# Reshaping a nanobody against a MutS-like domain

Our target is a protein from Bacteroidota containing a domain like the N-terminal domain of MutS, the DNA mismatch repair protein. The site spans strands, neighbouring helices and loops, and the binder is a nanobody.

The target sequence: MKKNPINKEHYKSFRTIRNKYPGAVVLLKLAGDYTAFGDHAAIIHRLTGHCLSTLPGIGTICSFSFAETDSILHKLVKAGHKVALCEPLEKL

The starting nanobody: EVQLQASGGGLVQAGGSLRLSCAASGRTISSYNMAWFRQAPGKEREFVTAITAVGGYTSYTDSVKGRFTISRDNAKNTVYLEMNSLKPEDTAVYYCATAQAIVVDGGIDRSDVDYWGQGTQVTVSS

The two are predicted to dock like this:
């Protein structure tokens, strides 16, 4: 069974970073996984085929392991995207 | 909590080189985005360079690119800054830092720094 630790504080962190860096795809690090939200998750789905899921009160996400993130990051950069890598603005 | 100790500063003539080290304790740095900032007298602390945890991507402020190189050694829990072709305007206290957020090919806002190290003085004489 896969746990999803994503909560509203993590979504707030995403929005804060997105607002500060509006041209960047935001990847939020959570417990060894990275997560993209909303239209950023859709970008990753289109580039890589990683599945989307939906969380109540948060919306669309795409999550991937730390090992997968290196490959995904490379594909994003090759496609010309700026990428923001962030930890939650609160305690991990 | 992580503690960061920068070292390797000193007095050097223009055109010279220095290597700064940032040793971390308390936690491993393998999952942290790491950065160097510097502060000249009377100025605000400014971004110099960063390296991402994932992928090892580096970025540099324009005034140092081609002259400075950031690297990390996760086994030694240490980040390095190799400084070549030093100029008097590089004179500053240099701080290493962890960042909660980093743009892979861009700089880091000071407000995104999570932990600051103690600084090391670099003085470049003309």
């Amino acid at each position: 069974m896969k746990k999803n630790p994503i909560n509203k504080e993590h979504y707030k962190s995403f929005r804060t970073i997105r607002n500060k860096y509006p041209g960047a795809v935001v990847l939020l690090k959570l417990a060894g996984d990275y997560t993209a939200f909303g239209d950023h998750a859709a970008i990753i789905h289109r580039l890589t085929g990683h599945c989307l899921s939906t969380l109540p009160g948060i919306g669309t996400i795409c999550s991937f392991s730390f090992a997968e993130t290196d490959s995904i990051l490379h594909k994003l950069v090759k496609a010309g995207h700026k990428v923001a890598l962030c930890e939650p603005l609160e305690k991990l | 909590e992580v503690q960061l100790q920068a070292s390797g500063g000193g007095l050097v003539q223009a055109g010279g080189s220095l290597r700064l080290s940032c040793a971390a304790s308390g936690r491993t740095i393998s999952s942290y985005n790491m950065a160097w900032f510097r502060q000249a007298p009377g100025k605000e602390r400014e971004f110099v360079t960063a390296i991402t945890a994932v992928g090892g991507y580096t970025s540099y402020t324009d005034s140092v690119k081609g002259r400075f190189t950031i690297s990390r050694d996760n086994a030694k829990n240490t980040v390095y800054l190799e400084m070549n072709s030093l100029k008097p305007e590089d004179t500053a206290v240099y701080y290493c830092a962890t960042a909660q957020a980093i743009v892979v090919d861009g700089g880091i806002d000071r407000s995104d720094v999570d932990y600051w190290g103690q600084g090391t003085q670099v003085t470049v004489s003309s």

Numbering is sequential along each chain, not by an antibody scheme. All structures and binding effects here are model predictions, not experimental results.

At the outset, the nanobody's CDR3 pairs backbone to backbone with target V83, L85 and E87, and also reaches K20 and Y21. CDR2 lies against a mostly hydrophobic patch including target F66 and L73, while CDR1 meets K29. Each step mutates the working design, the best nanobody so far, and is compared with it.

## Y32F

We begin in CDR1, where Y32 makes no lasting contact with the target. Y32F is expected to hurt badly, and we leave it. The model cannot place the complex with confidence, and the contacts do not explain why one hydroxyl matters so much.

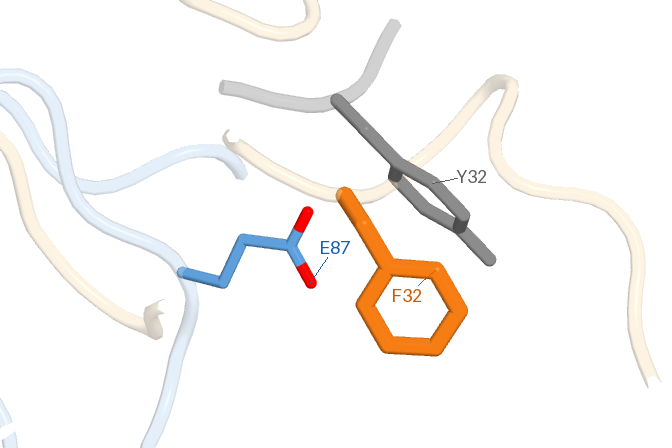
Y32F near target E87, with the old side chain gray, the new one orange and target residues blue. The close-ups each come from a single predicted structure, whose polar contacts are dashed; some don't hold up in repeat predictions, and the text doesn't count them.

## Q100D/V104I/G107R

In CDR3, Q100 and V104 form backbone hydrogen bonds with target E87 and V83, V104 also touches L85, and G107 has no regular partner. Predicted binding is reduced, so all three are dropped. No reliable arrangement emerges. An aspartate near E87 might be repelled, but we cannot single it out.

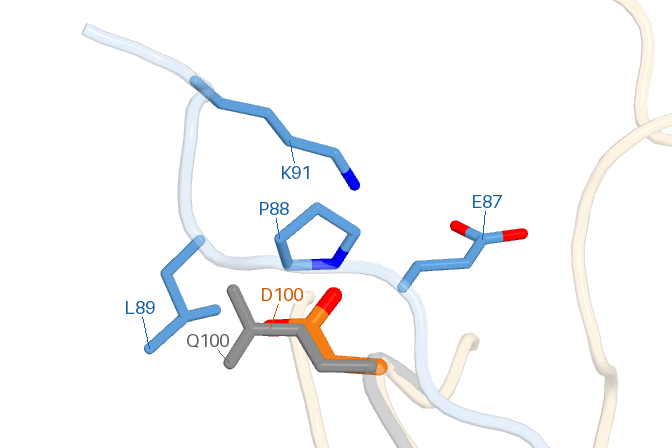
Q100D with target E87, P88, L89 and K91.

## Y32R

Back to Y32, still without a steady partner. Arginine here is expected to help, and Y32R enters the working design. R32 rests against target E87 and forms a salt bridge, probably supplying an attraction that neither aromatic residue could.

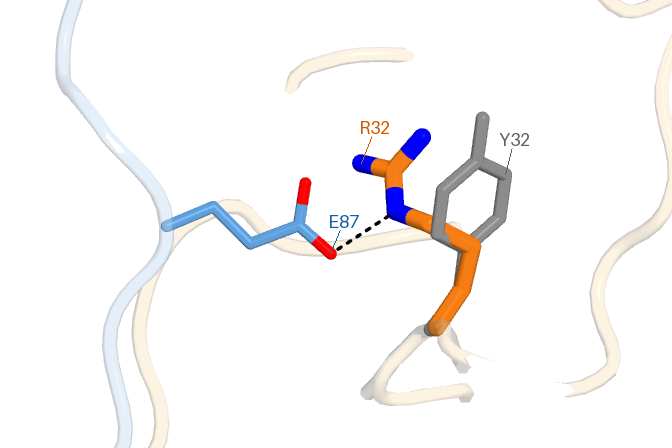
Y32R beside target E87.

## S31Q/A101Y

S31 hydrogen-bonds to target K29, and A101 sits against target C86. Changing both sharply reduces predicted binding, and we keep neither. The model finds no convincing placement. Tyrosine may be too bulky, or the serine may be missed.

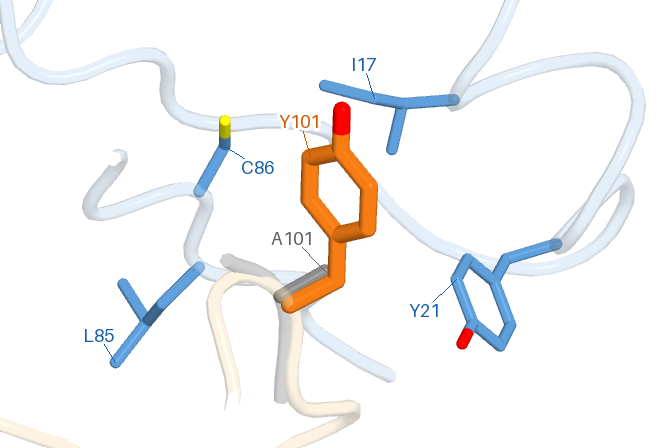
A101Y among target I17, Y21, L85 and C86.

## Y57L

In CDR2, Y57 leans on target L73. Leucine is expected to hurt, so tyrosine stays. L57 still reaches L73, which suggests that this hydrophobic contact is not all the tyrosine offers.

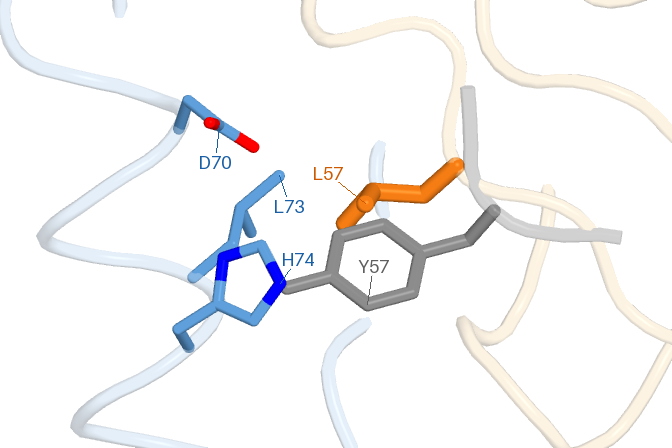
Y57L with target D70, L73 and H74.

## T52S/V103I/D105G

T52 touches target L85, V103 touches Y21, and D105 only grazes V77. Predicted binding is essentially unchanged, and the working design stands. I103 extends to target K82 and A84, while S52 loosens on L85 and G105 has no steady contact. Gains and losses may cancel.

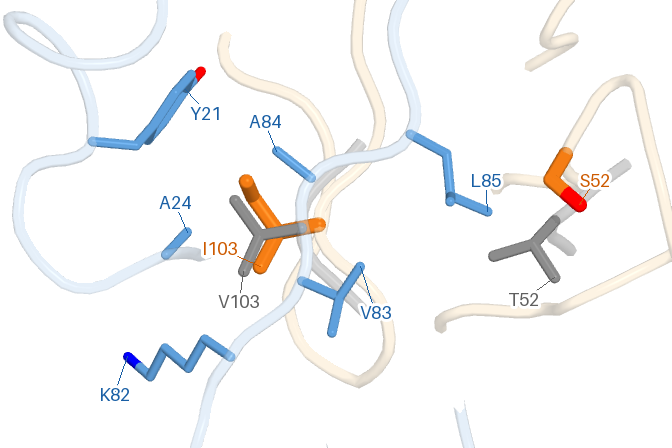
V103I and T52S with target Y21, K82, A84 and L85.

## V54K/A101P

V54 nestles against target Y34, F66 and T69, and A101 against C86. This pair is expected to hurt greatly and is discarded. K54 loses Y34, and although P101 adds target I17 and Y21, the R32 salt bridge and Q100 backbone bond to E87 disappear. Charge may suit the aromatic patch poorly, or proline may distort the pairing.

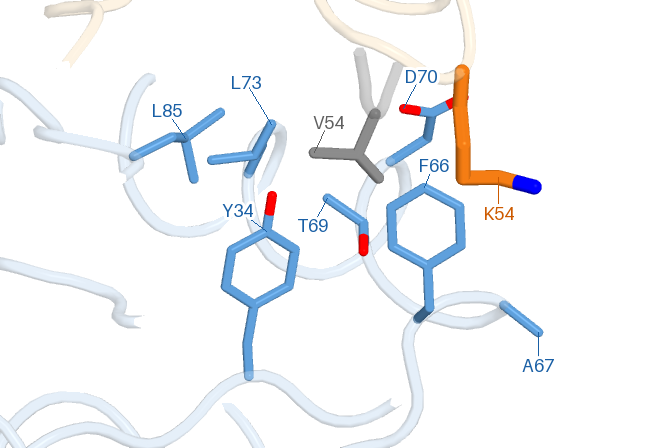
V54K with target Y34, F66, T69 and L73.

## I102V/V103I/D105G

I102 lies against target L85 and bonds to its backbone, V103 touches Y21, and D105 brushes V77. Predicted binding is improved, and all three are carried forward. V102 keeps both interactions, I103 adds target K82 and A84, and G105 stays free. Nanobody N33 gains a hydrogen bond to the L85 backbone. The last two mutations brought no gain alongside T52S, so the combination seems to matter.

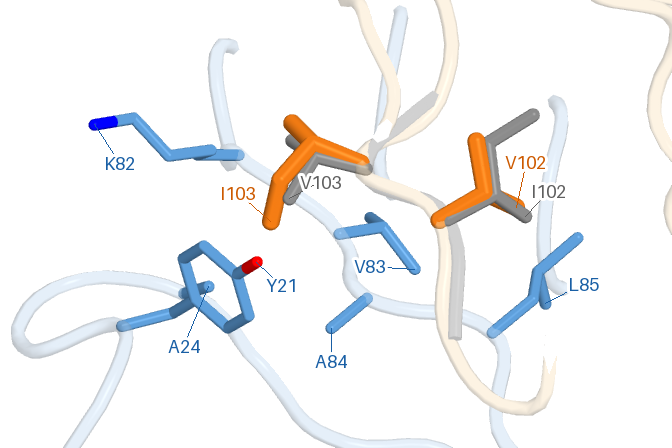
V103I and I102V with target Y21, K82, A84 and L85.

## Q100Y

Q100 holds target E87 through its backbone. With tyrosine, predicted binding is about the same, so we retain glutamine. Y100 preserves the bond and touches target L89. A backbone interaction can plausibly survive some changes of side chain.

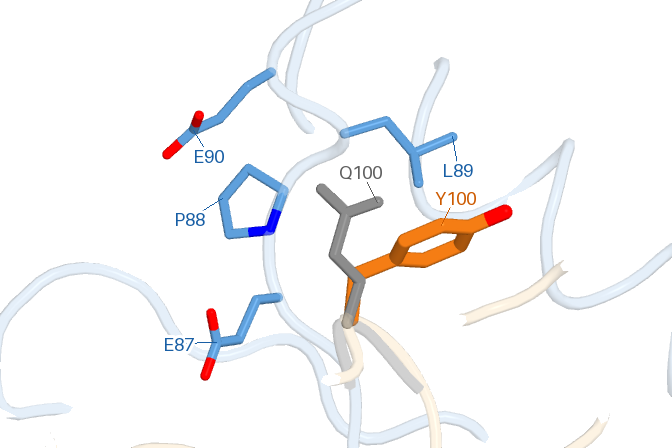
Q100Y with target E87, P88, L89 and E90.

## T52S

Now we take T52, against target L85, on its own. Serine is expected to help, and we adopt it. S52 still touches L85, while nanobody Y57 gains target T69 and a hydrogen bond to the D70 backbone, and N33 bonds to E87. Removing a methyl may let these neighbours settle closer, at least in this background.

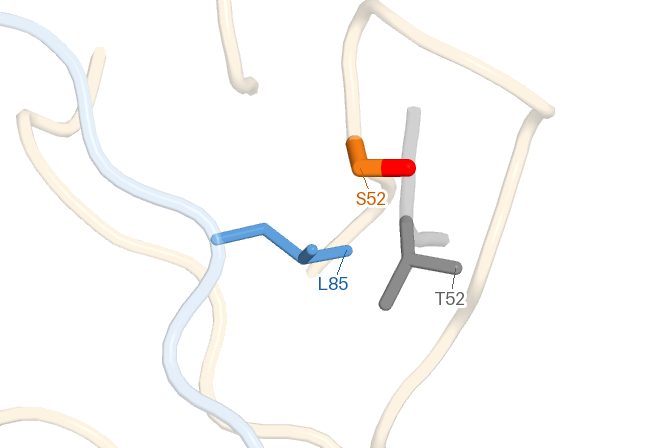
T52S beside target L85.

## D114M

D114 sits near the like charges of target E87 and E90. Methionine leaves predicted binding unchanged and is not kept. M114 only skims E87, and the repulsion it removes was perhaps mild.

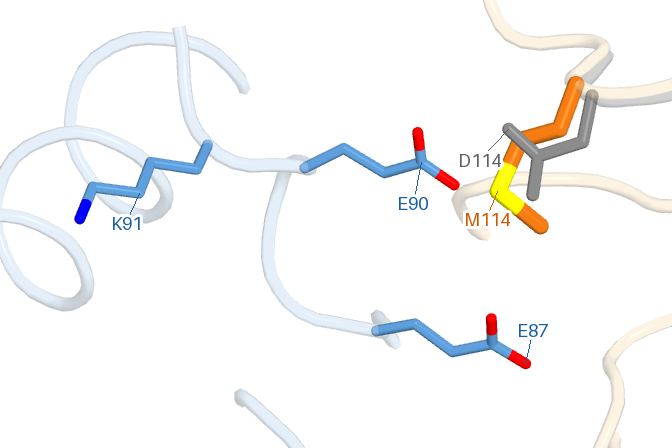
D114M with target E87, E90 and K91.

## V102F

V102 pairs with the backbone of target L85. Phenylalanine makes little predicted difference, so valine remains. F102 keeps the pairing and adds side-chain contact with L85, but nanobody D109 loses its bond to target Y21, possibly offsetting the gain.

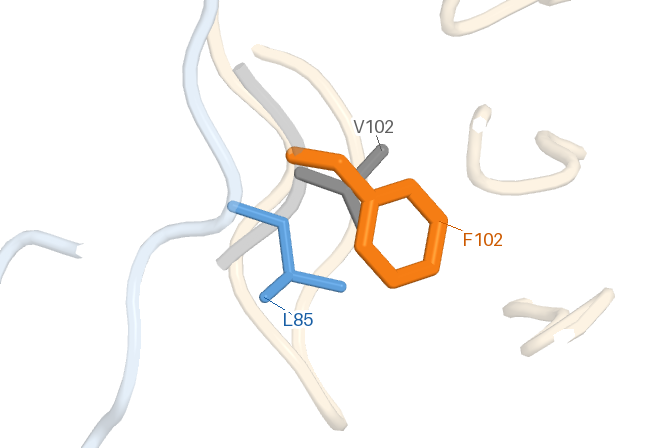
V102F beside target L85.

## V104I/I108L

V104 now touches target L73 and bonds to the V83 backbone, while I108 rests on Y21. Predicted binding is improved, and both join the working design. I104 keeps the bond and fits against V83 and L85, whereas L108 scarcely reaches Y21. Better hydrophobic filling at 104 is plausible, though neither mutation is tested alone.

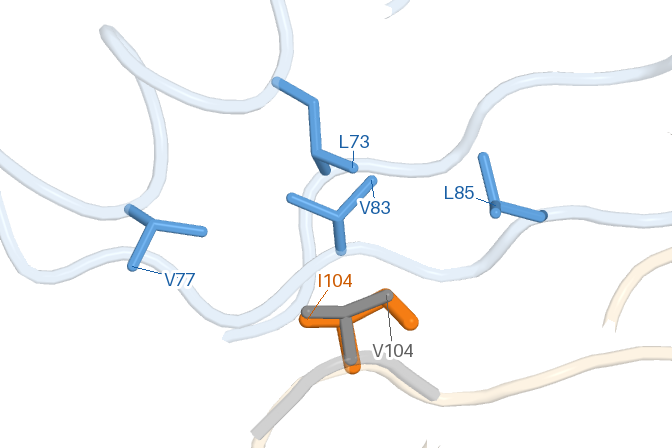
V104I among target L73, V77, V83 and L85.

## Y115K

Y115 has no steady target partner. Predicted binding is much the same with lysine, and we pass it over. K115 finds no partner either, presumably too peripheral for its charge to count.

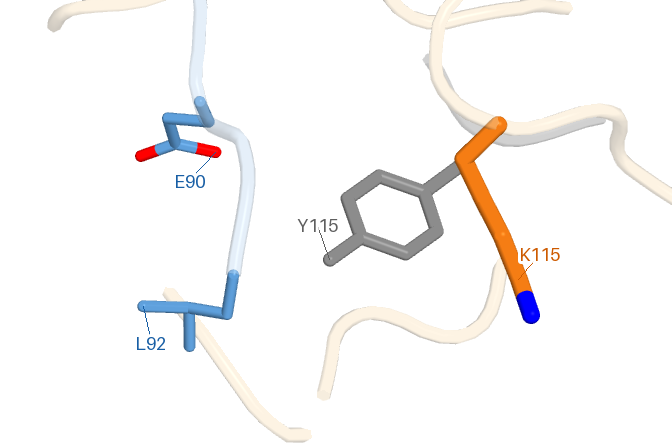
Y115K near target E90 and L92.

## I104F

I104 fits against target V83 and L85, with a backbone bond to V83. Phenylalanine is expected to hurt severely, so isoleucine stays. F104 keeps the bond but trades side-chain contact with V83 for L73. Nanobody D109 and S111 lose hydrogen bonds to target Y21 and K20, as though the ring displaces the loop.

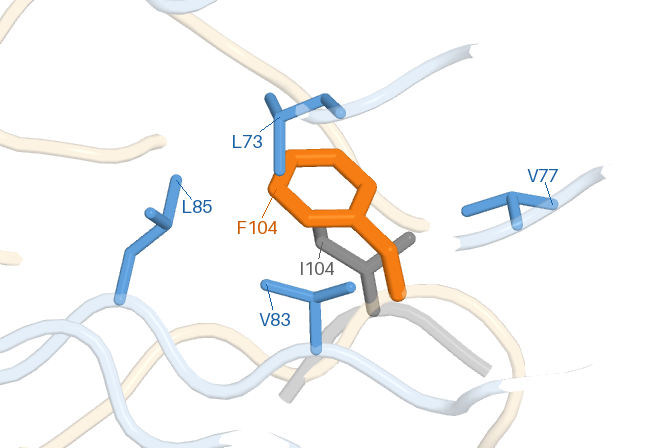
I104F among target L73, V77, V83 and L85.

## V102I/D112N

V102 bonds to the backbone of target L85, and D112 forms a salt bridge with K20 and a hydrogen bond with Y21. Predicted binding falls steeply, and both mutations are dropped. I102 keeps its bond, but N112 merely brushes target I17, K20 and Y21. The lost charge is the likelier cause, though it is not isolated.

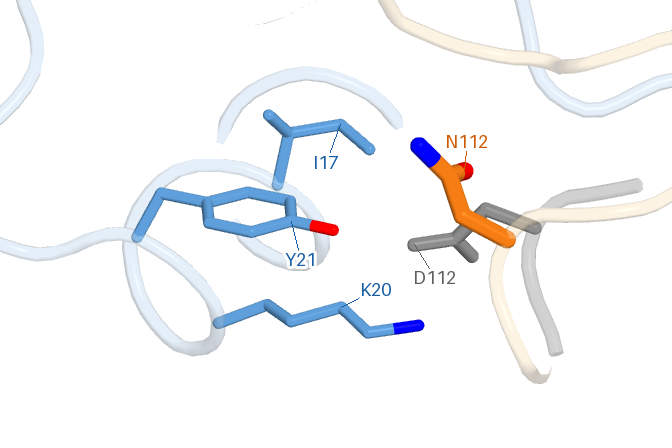
D112N with target I17, K20 and Y21.

## A99K/I103P/G105T

A99 grazes target E87, I103 lies on Y21 and A84, and G105 grazes K82. Together these mutations greatly reduce predicted binding, and none is retained. K99 bonds to target Y21, and T105 reaches V77 and the H81 backbone. However, P103 loses A84, and nanobody D109, S111 and D112 lose contacts with K20 or Y21. The new contacts may come at the cost of the loop's fit.

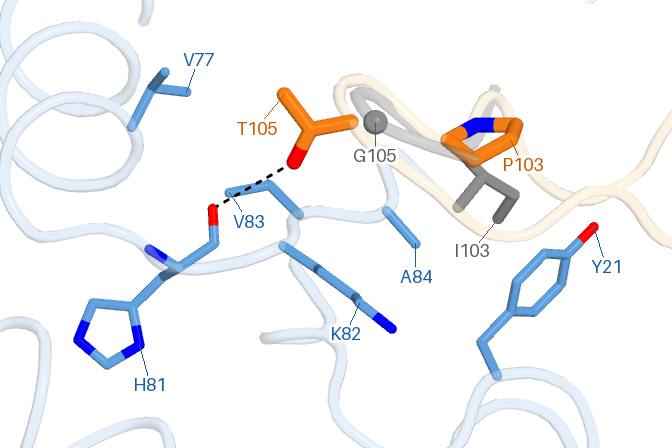
I103P and G105T with target Y21, V77, H81 and A84.

## Y57I

By now Y57 touches target T69, D70, L73 and L85, and hydrogen-bonds to D70. Isoleucine is expected to hurt and is set aside. I57 retains only the leucines. Like leucine earlier, it lacks the reach and hydroxyl that probably make tyrosine useful here.

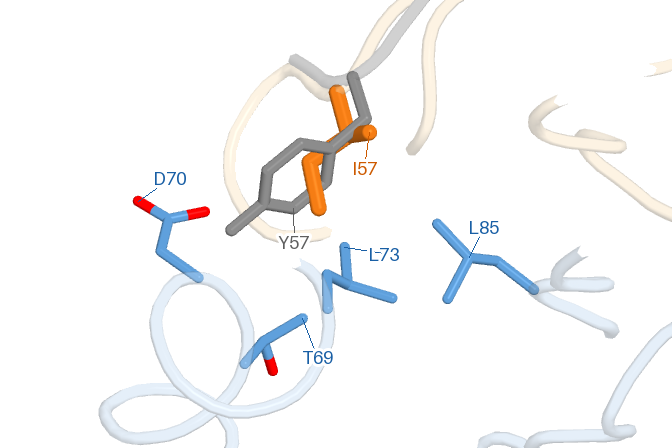
Y57I with target T69, D70, L73 and L85.

## I104Y

We return to I104, against target V83 and L85. Tyrosine brings a large drop in predicted binding, so the working design holds. Y104 keeps the backbone bond and touches target L73, V77 and V83, but leaves L85. With both tyrosine and phenylalanine faring poorly, the space seems ill suited to a ring.

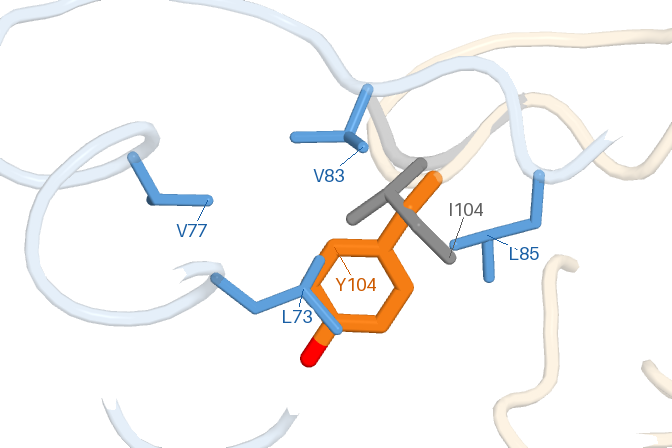
I104Y among target L73, V77, V83 and L85.

## What this target wants

The best design carries Y32R/T52S/I102V/V103I/V104I/D105G/I108L. Its predicted binding is far better than at the start, and its interface is modelled with confidence.

The final nanobody: EVQLQASGGGLVQAGGSLRLSCAASGRTISSRNMAWFRQAPGKEREFVTAISAVGGYTSYTDSVKGRFTISRDNAKNTVYLEMNSLKPEDTAVYYCATAQAVIIGGGLDRSDVDYWGQGTQVTVSS

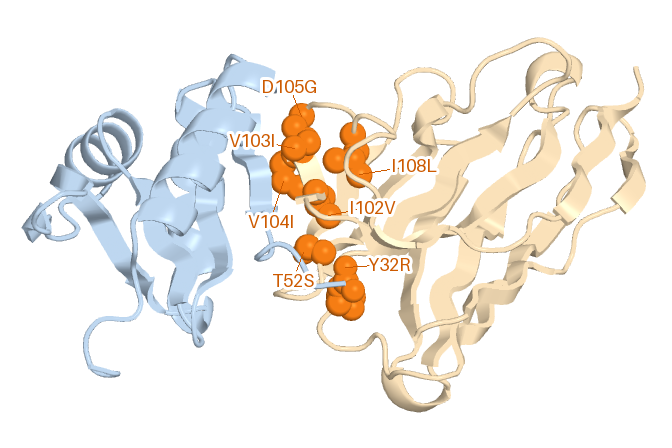
The whole final complex, with the target pale blue, the nanobody pale orange and side chains that differ from the start as orange spheres.

The predictions favor a CDR3 whose positions 100, 102 and 104 pair with the backbone of target E87, L85 and V83. Position 100 tolerates tyrosine and 102 phenylalanine, but 104 prefers a branched aliphatic side chain to a ring. Between them, the best design has a small A101 against target C86 and a hydrophobic I103 against Y21 and A84.

Around that core, the predictions favor complementary charges: nanobody R32 facing target E87, and D109 and D112 facing K20. In CDR2 they favor a small serine at 52, a hydrophobic valine at 54 against target Y34 and F66, and tyrosine at 57, which spans L73 and D70.

They argue against phenylalanine at 32, aliphatic replacements at 57 and aromatics at 104. Proline at 101 or 103, tyrosine at 101, lysine at 54 and a neutral 112 also deserve caution, though each is tried only alongside other mutations. Above all, new contacts do not guarantee better predicted binding, especially when the hold on target K20, Y21 or E87 slips.